The target was the iron-molybdenum cofactor-binding protein from Deferribacterales.

Target sequence: MKIAIPLDYNKRISDHFGHSQYFLVAEFVDNQVKNKNIFDAPDHQFGSYPMWLISQNIDVLICKGIGHKAVEILNNKGVKVITGVESADPDEALDKFVKGEVTSTGAFCEGGSSCH

Starting nanobody, numbered sequentially along the chain: QVQLQESGGGLVQAGDSLRLSCTTSGSLFDFQAVGWFRQAPGEEREFGASIAITGYTKYADSVKGRFTISRDNAKNTVYLQMNSLKAEDTAVYYCAAFGFGGRPTVEEADYWGQGTQVTVSS

Folding the sequences together gives this model.
Amino acid sequence: MKIAIPLDYNKRISDHFGHSQYFLVAEFVDNQVKNKNIFDAPDHQFGSYPMWLISQNIDVLICKGIGHKAVEILNNKGVKVITGVESADPDEALDKFVKGEVTSTGAFCEGGSSCH
Amino acid sequence: QVQLQESGGGLVQAGDSLRLSCTTSGSLFDFQAVGWFRQAPGEEREFGASIAITGYTKYADSVKGRFTISRDNAKNTVYLQMNSLKAEDTAVYYCAAFGFGGRPTVEEADYWGQGTQVTVSS
């Protein structure tokens, strides 16, 4: 299983997926992170970030903010998107994901509570 | 609506083994964890074991070493293998599923099964 986390310039979890400077990609096998690498994000072009993640065989994206179109592209290719995570620390978010203990705002929508 | 269906409960003798199954009507990939909880007569429902989407497992101290939780993603089923059963393991066993905002606790389950009775005679 491969997990991606979008990172900002300071290598913290990006506030918005589309403004990321890097991606943390972690491969998970048998309760353990086997590989963990930071990649430069692709050039800023429409759809380039979702397509890059698909090309990397990402199974799960863990993020804060993300647009509906990006989620649609990813979901259509079988990528699970976890939105609204509250941590800015990618290692903390990864550890909680591993343990099945991710906390998030739960709403899968830009702009708040209308997505119940 | 997600439905959880437990099976495999019954009457066994102390020292016996029993395997519980929990099948979801949806995909196991929709949950960050699935767990087994149990409730003995006159007691509160308590955590037994959980398995995360990653395969990471947790166990209550009272069952650690005797119970094993596992998942079959192709069958959308979570199993609880219960070995070396004791009279104090007698309870209704409930399957619970947890979304990506809920930790594996009684209070934070999104879905519950109807429960299956396990009775261990001495």

All structures and outcomes described here were model predictions, and none was tested by experiment.

The first candidate carried Q32T in CDR1, where the glutamine lay against target G100 and hydrogen-bonded to the backbone of target E101 and V102. It was predicted to bind worse than its parent, the starting design. Threonine only grazed G100, probably because it could not reach the backbone groups that had anchored the longer amide.

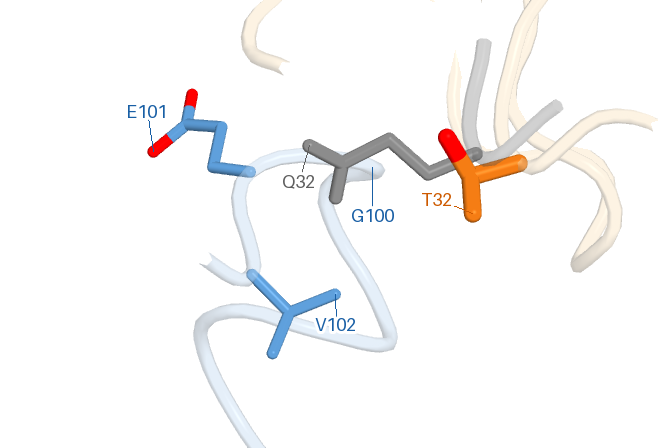
Q32T beside target G100, E101 and V102, with the old side chain in gray, the new one in orange and target residues in blue. Throughout, dashed lines are the polar contacts of just the one model drawn; the text goes by what most predictions agree on, which may be fewer bonds.

G102D replaced a CDR3 glycine that lightly touched target G100 and V102. The result was a far poorer predicted binder, with no reliable placement on the target. No contacts could be read, but repulsion between the new carboxylate and nearby target E101 was a plausible cause.

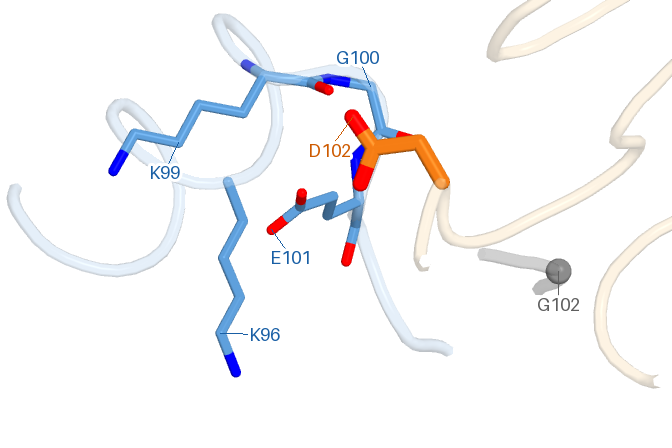
G102D laid onto the parent's pose, near target K96, K99, G100 and E101.

F100L altered the CDR3 phenylalanine that rested against target K80 and I82. Predicted binding worsened. Leucine kept I82 but lost K80, and a new hydrogen bond from the binder's G55 backbone to target N31 did not compensate. The shorter, branched side chain seemed less able to span both partners.

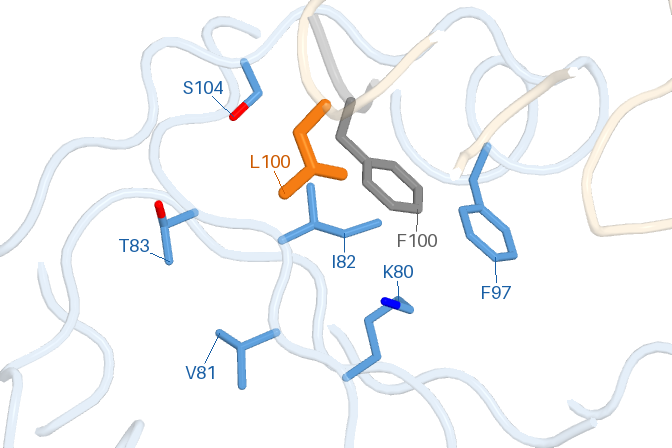
F100L with target residues including K80, I82 and F97.

D30E, Y56M and G101R came together. In the parent, D30 formed a salt bridge with target K80, Y56 lay against target K99, and G101 brushed target V102 and S104. The candidate was predicted to bind worse. M56 reached target F28, N31, V98 and K99, and binder F100 gained a backbone hydrogen bond to target S104. However, E30 lost the salt bridge, R101 only skimmed the surface, and binder R103 left target E101. These losses may have outweighed the gains, although no single substitution could be blamed.

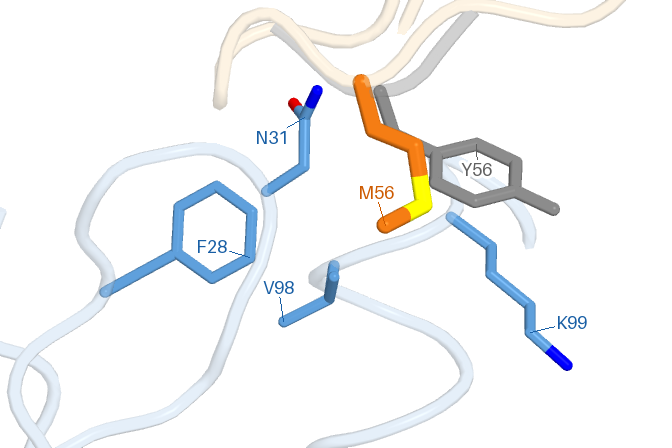
Y56M among target F28, N31, V98 and K99.

R103W exchanged the CDR3 arginine that leaned on target E101. This gave a poorer predicted binder. Tryptophan found no lasting contact, suggesting that its broad, rigid ring could not settle where the flexible arginine had lain.

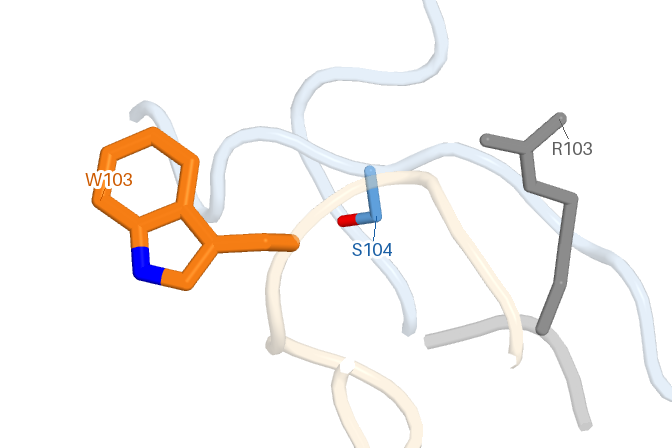
R103W near target S104, with the parent laid onto the new pose.

Another candidate combined Q32N, I53V and V106L. Binder Q32 had bonded to the target backbone, I53 in CDR2 had touched target M1 and F97, and V106 had no stable partner. The combination was predicted to bind worse. N32 lost the hydrogen bonds, V53 retained only M1, and L106 stayed out of contact. Shortening two interface side chains at once probably loosened the fit.

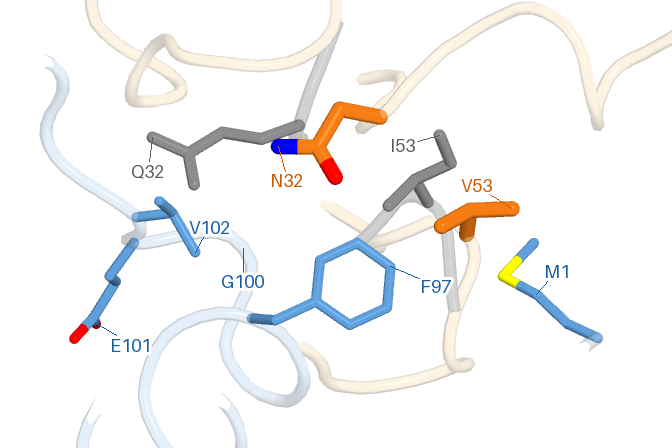
Q32N and I53V with target M1, F97, G100, E101 and V102.

A33V, A52I and G101D enlarged a small residue in each CDR. Both alanines had lightly touched target G100, with A52 also near target V98 and K99, while the glycine bordered target V102 and S104. Predicted binding was far worse, and no dependable complex emerged. Crowding or the added charge might have been responsible, but the effects could not be separated.

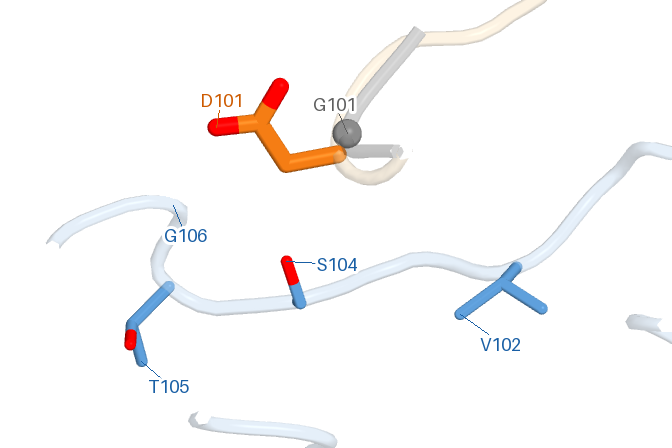
G101D superimposed on the parent's pose, beside target V102, S104, T105 and G106.

Q32D and A33P changed the hydrogen-bonding glutamine and its neighbour, both adjacent to target G100. The pair made a poorer predicted binder. D32 merely brushed target F97, P33 made no persistent contact, and binder R103 lost target E101. Aspartate lacks glutamine's reach and its hydrogen-bond donor, and proline may also have reshaped the loop.

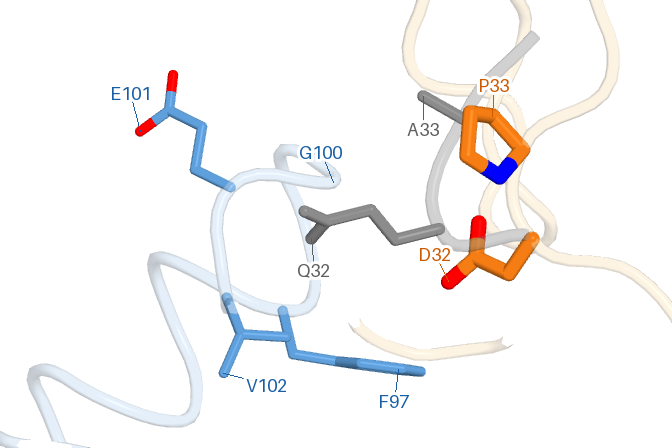
Q32D and A33P near target F97, G100, E101 and V102.

Y56Q removed the CDR2 ring that rested on target K99. This candidate was predicted to bind far worse and could not be positioned with confidence. An aromatic face suits the hydrocarbon stem of a lysine, and a polar amide was presumably a poor replacement for that surface.

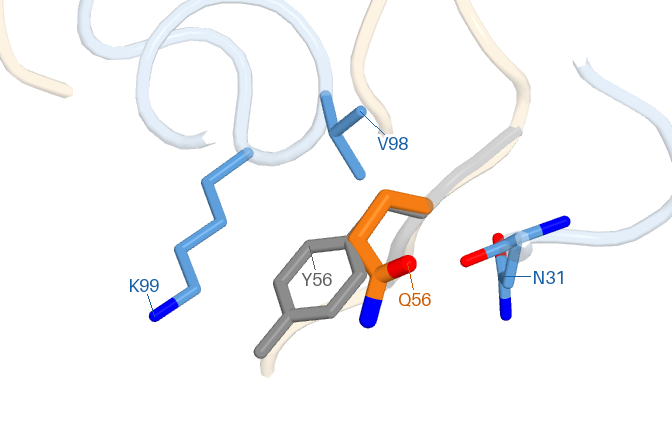
Y56Q laid onto the parent's pose, with target N31, V98 and K99.

F29L, D30S and G102A were tried together. Binder F29 had grazed target K80, D30 had paired with its charge, and G102 had skirted target G100 and V102. Predicted binding was essentially unchanged, and the starting design remained the parent. L29 lost contact, S30 barely reached K80, and A102 kept the glycine's light contacts. The salt bridge thus appeared dispensable, at least in this combination.

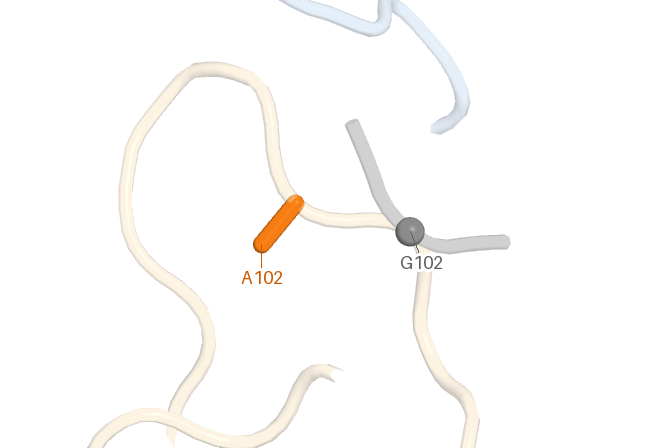
G102A, with no target residue close enough to be drawn.

D30F, G55Y and R103F placed aromatic rings at binder positions that had, respectively, paired with target K80, brushed target N31 and leaned on target E101. The candidate was a poorer predicted binder. Its position on the target was uncertain, so the contacts offered no explanation.

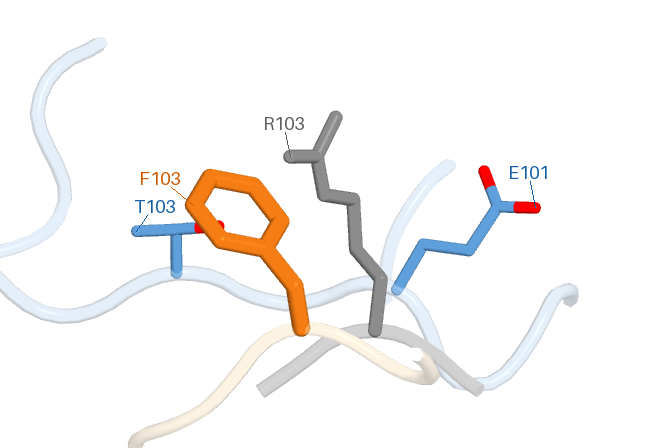
R103F beside target E101 and T103.

T54F replaced a CDR2 threonine that sat against target F28, F97 and V98 and hydrogen-bonded to the V98 backbone. It was predicted to bind worse. The ring added target M1 and I3 to those neighbours, while binder F29 and A52 gained target M1 and K99, respectively. Yet the hydrogen bond disappeared, as did the contact between binder R103 and target E101. The patch suited a hydrophobic group, but one this bulky and rigid may have shifted the binder unfavourably.

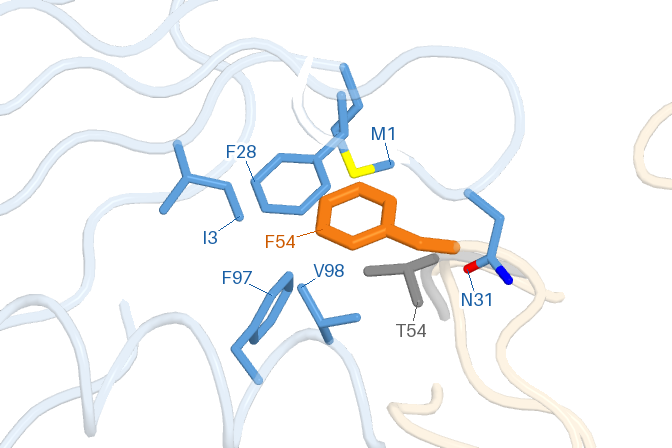
T54F among target M1, I3, F28, N31, F97 and V98.

R103P and D110E both lay in CDR3, where the arginine touched target E101 and the aspartate had no regular target contact. This candidate was predicted to bind better and became the parent. P103 kept the E101 contact, E110 remained unengaged, and binder G102 gained a backbone-to-backbone hydrogen bond with target V102. Proline may have held the loop in a shape suited to that pairing, although it was never tested apart from D110E.

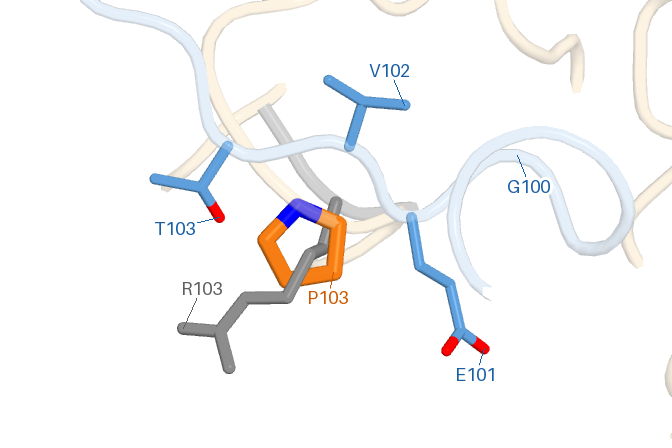
R103P alongside target G100, E101, V102 and T103.

F29W, Y56E and F100L were made on this new parent. Its F29 grazed target K80, its Y56 covered target V98 and K99, and its F100 met target K80 and I82 while bonding through its backbone to target S104. A far poorer predicted binder resulted, without a trustworthy bound arrangement. Leucine at 100 and a polar residue at 56 had each been unfavourable alone, so both probably contributed.

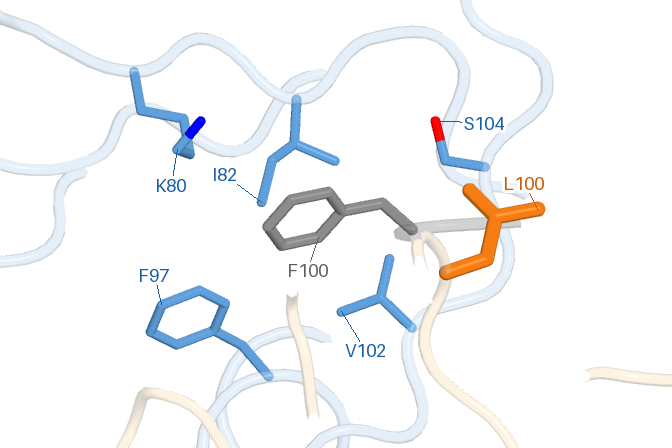
F100L laid onto the parent's pose, near target K80, I82, F97, V102 and S104.

G102R added a long, positive side chain to the binder glycine whose backbone paired with target V102. Predicted binding improved, and the substitution was carried forward. R102 kept the backbone bond but found no new partner. Elsewhere, binder A52 gained target K99 and binder F100 gained target F97, while binder Q32 moved a hydrogen bond from target E101 to G100 and lost close packing with E101 and V102. The benefit may have come from this resettling, or from a favourable charge near E101, which would also fit the earlier result with aspartate.

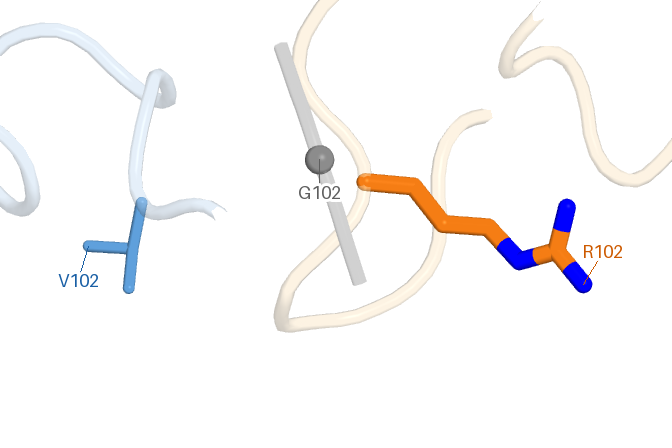
G102R beside target V102, with the parent laid onto the new pose.

I53V, T54L and F100M came next. In the parent, I53 touched target M1 and F97, T54 touched target F97 and V98 and bonded to the V98 backbone, and F100 lay among target V60, K80, I82 and F97. The candidate was a better predicted binder and became the parent. V53 and M100 preserved their predecessors' partners. L54 spread across target M1, F28, D30, N31, F97 and V98, exchanging the V98 bond for a backbone pairing with N31. Binder D30 and Q32 settled against target K80 and V102, respectively, although binder A52 left target K99, R102 lost its backbone bond, and P104 left target E101. Leucine plausibly filled the hydrophobic patch more comfortably than phenylalanine had, but the gain belonged to the three substitutions jointly.

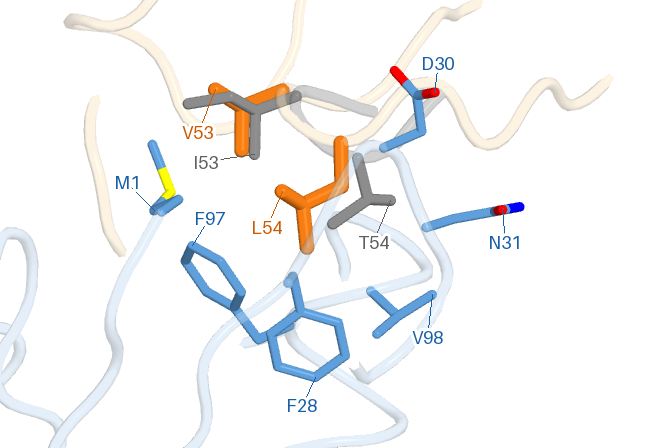
T54L and I53V with target M1, F28, D30, N31, F97 and V98.

K58Y replaced the CDR2 lysine that formed a salt bridge with target E101. It was predicted to bind far worse, and the complex could no longer be modelled reliably. Neutral tyrosine could not supply the charge pairing, which suggested that this bridge was an important anchor.

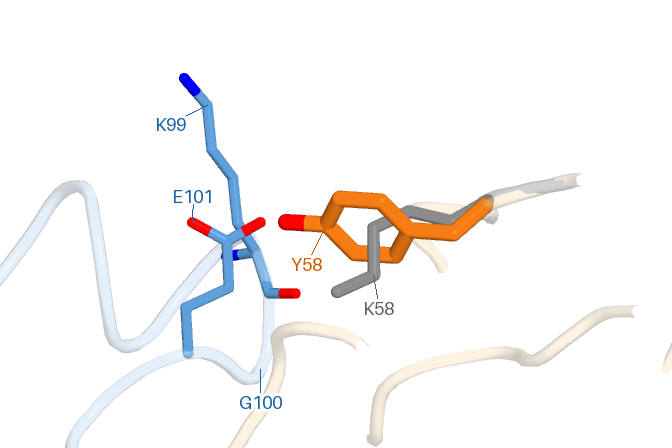
K58Y superimposed on the parent's pose, near target K99, G100 and E101.

Q32N was paired with M100F. The glutamine had touched target G100 and V102 and bonded to both backbones, while the methionine lay among target V60, K80, I82 and F97. The candidate was predicted to bind about as well as the parent, which was retained. F100 met the same partners as methionine, and N32 held only G100, with its hydrogen bond intact. That surviving bond may explain why asparagine was tolerated here, although compensation by the ring could not be excluded.

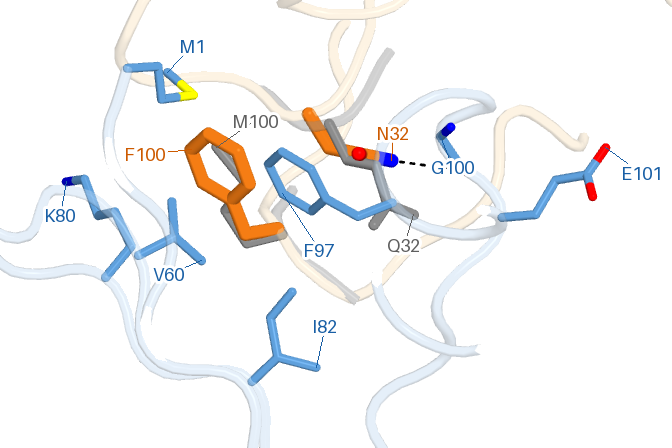
M100F and Q32N with target residues including V60, K80, I82, F97 and G100.

The best design overall carried I53V, T54L, F100M, G102R, R103P and D110E. It was predicted to bind far better than the starting nanobody, and its interface was modelled with confidence.

Final sequence: QVQLQESGGGLVQAGDSLRLSCTTSGSLFDFQAVGWFRQAPGEEREFGASIAVLGYTKYADSVKGRFTISRDNAKNTVYLQMNSLKAEDTAVYYCAAFGMGRPPTVEEAEYWGQGTQVTVSS

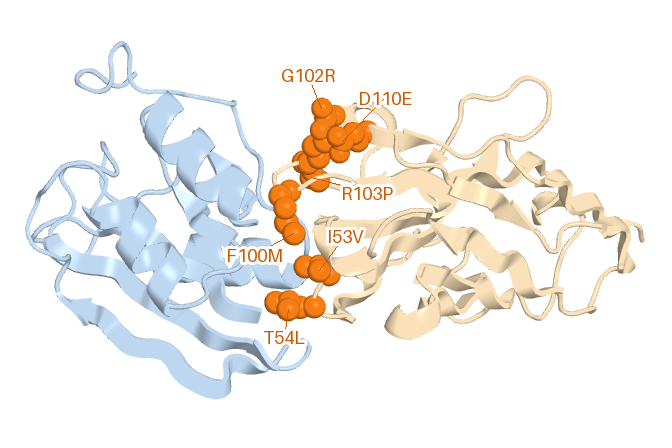
The final complex, with the target in pale blue, the binder in pale orange and side chains that differ from the start as orange spheres.

The predictions favoured a binder that covered the hydrophobic surface around target F97 from two loops. In CDR2, this meant aliphatic residues at 53 and 54, with leucine at 54 reaching target M1, F28 and V98, and a tyrosine at 56 against target K99. In CDR3, it meant methionine or phenylalanine at 100, spanning target V60, K80, I82 and F97.

Along the target loop from G100 to S104, the preference was for polar recognition: an amide at binder 32 able to reach the backbone, a lysine at 58 opposite target E101, and a glycine at 101 whose backbone paired with target S104. Arginine at binder 102 was favoured, as was proline at 103 in the company of D110E. The salt bridge from binder D30 to target K80 persisted but seemed less important than that from K58.

The predictions argued against polar or acidic replacements for binder Y56, loss of the charge at 58, aspartate at 102, leucine at 100, aromatic rings at 54 or 103, and any residue at 32 that let go of the target backbone. Touching more of the target was not enough when established contacts were lost elsewhere, as phenylalanine at 54 illustrated.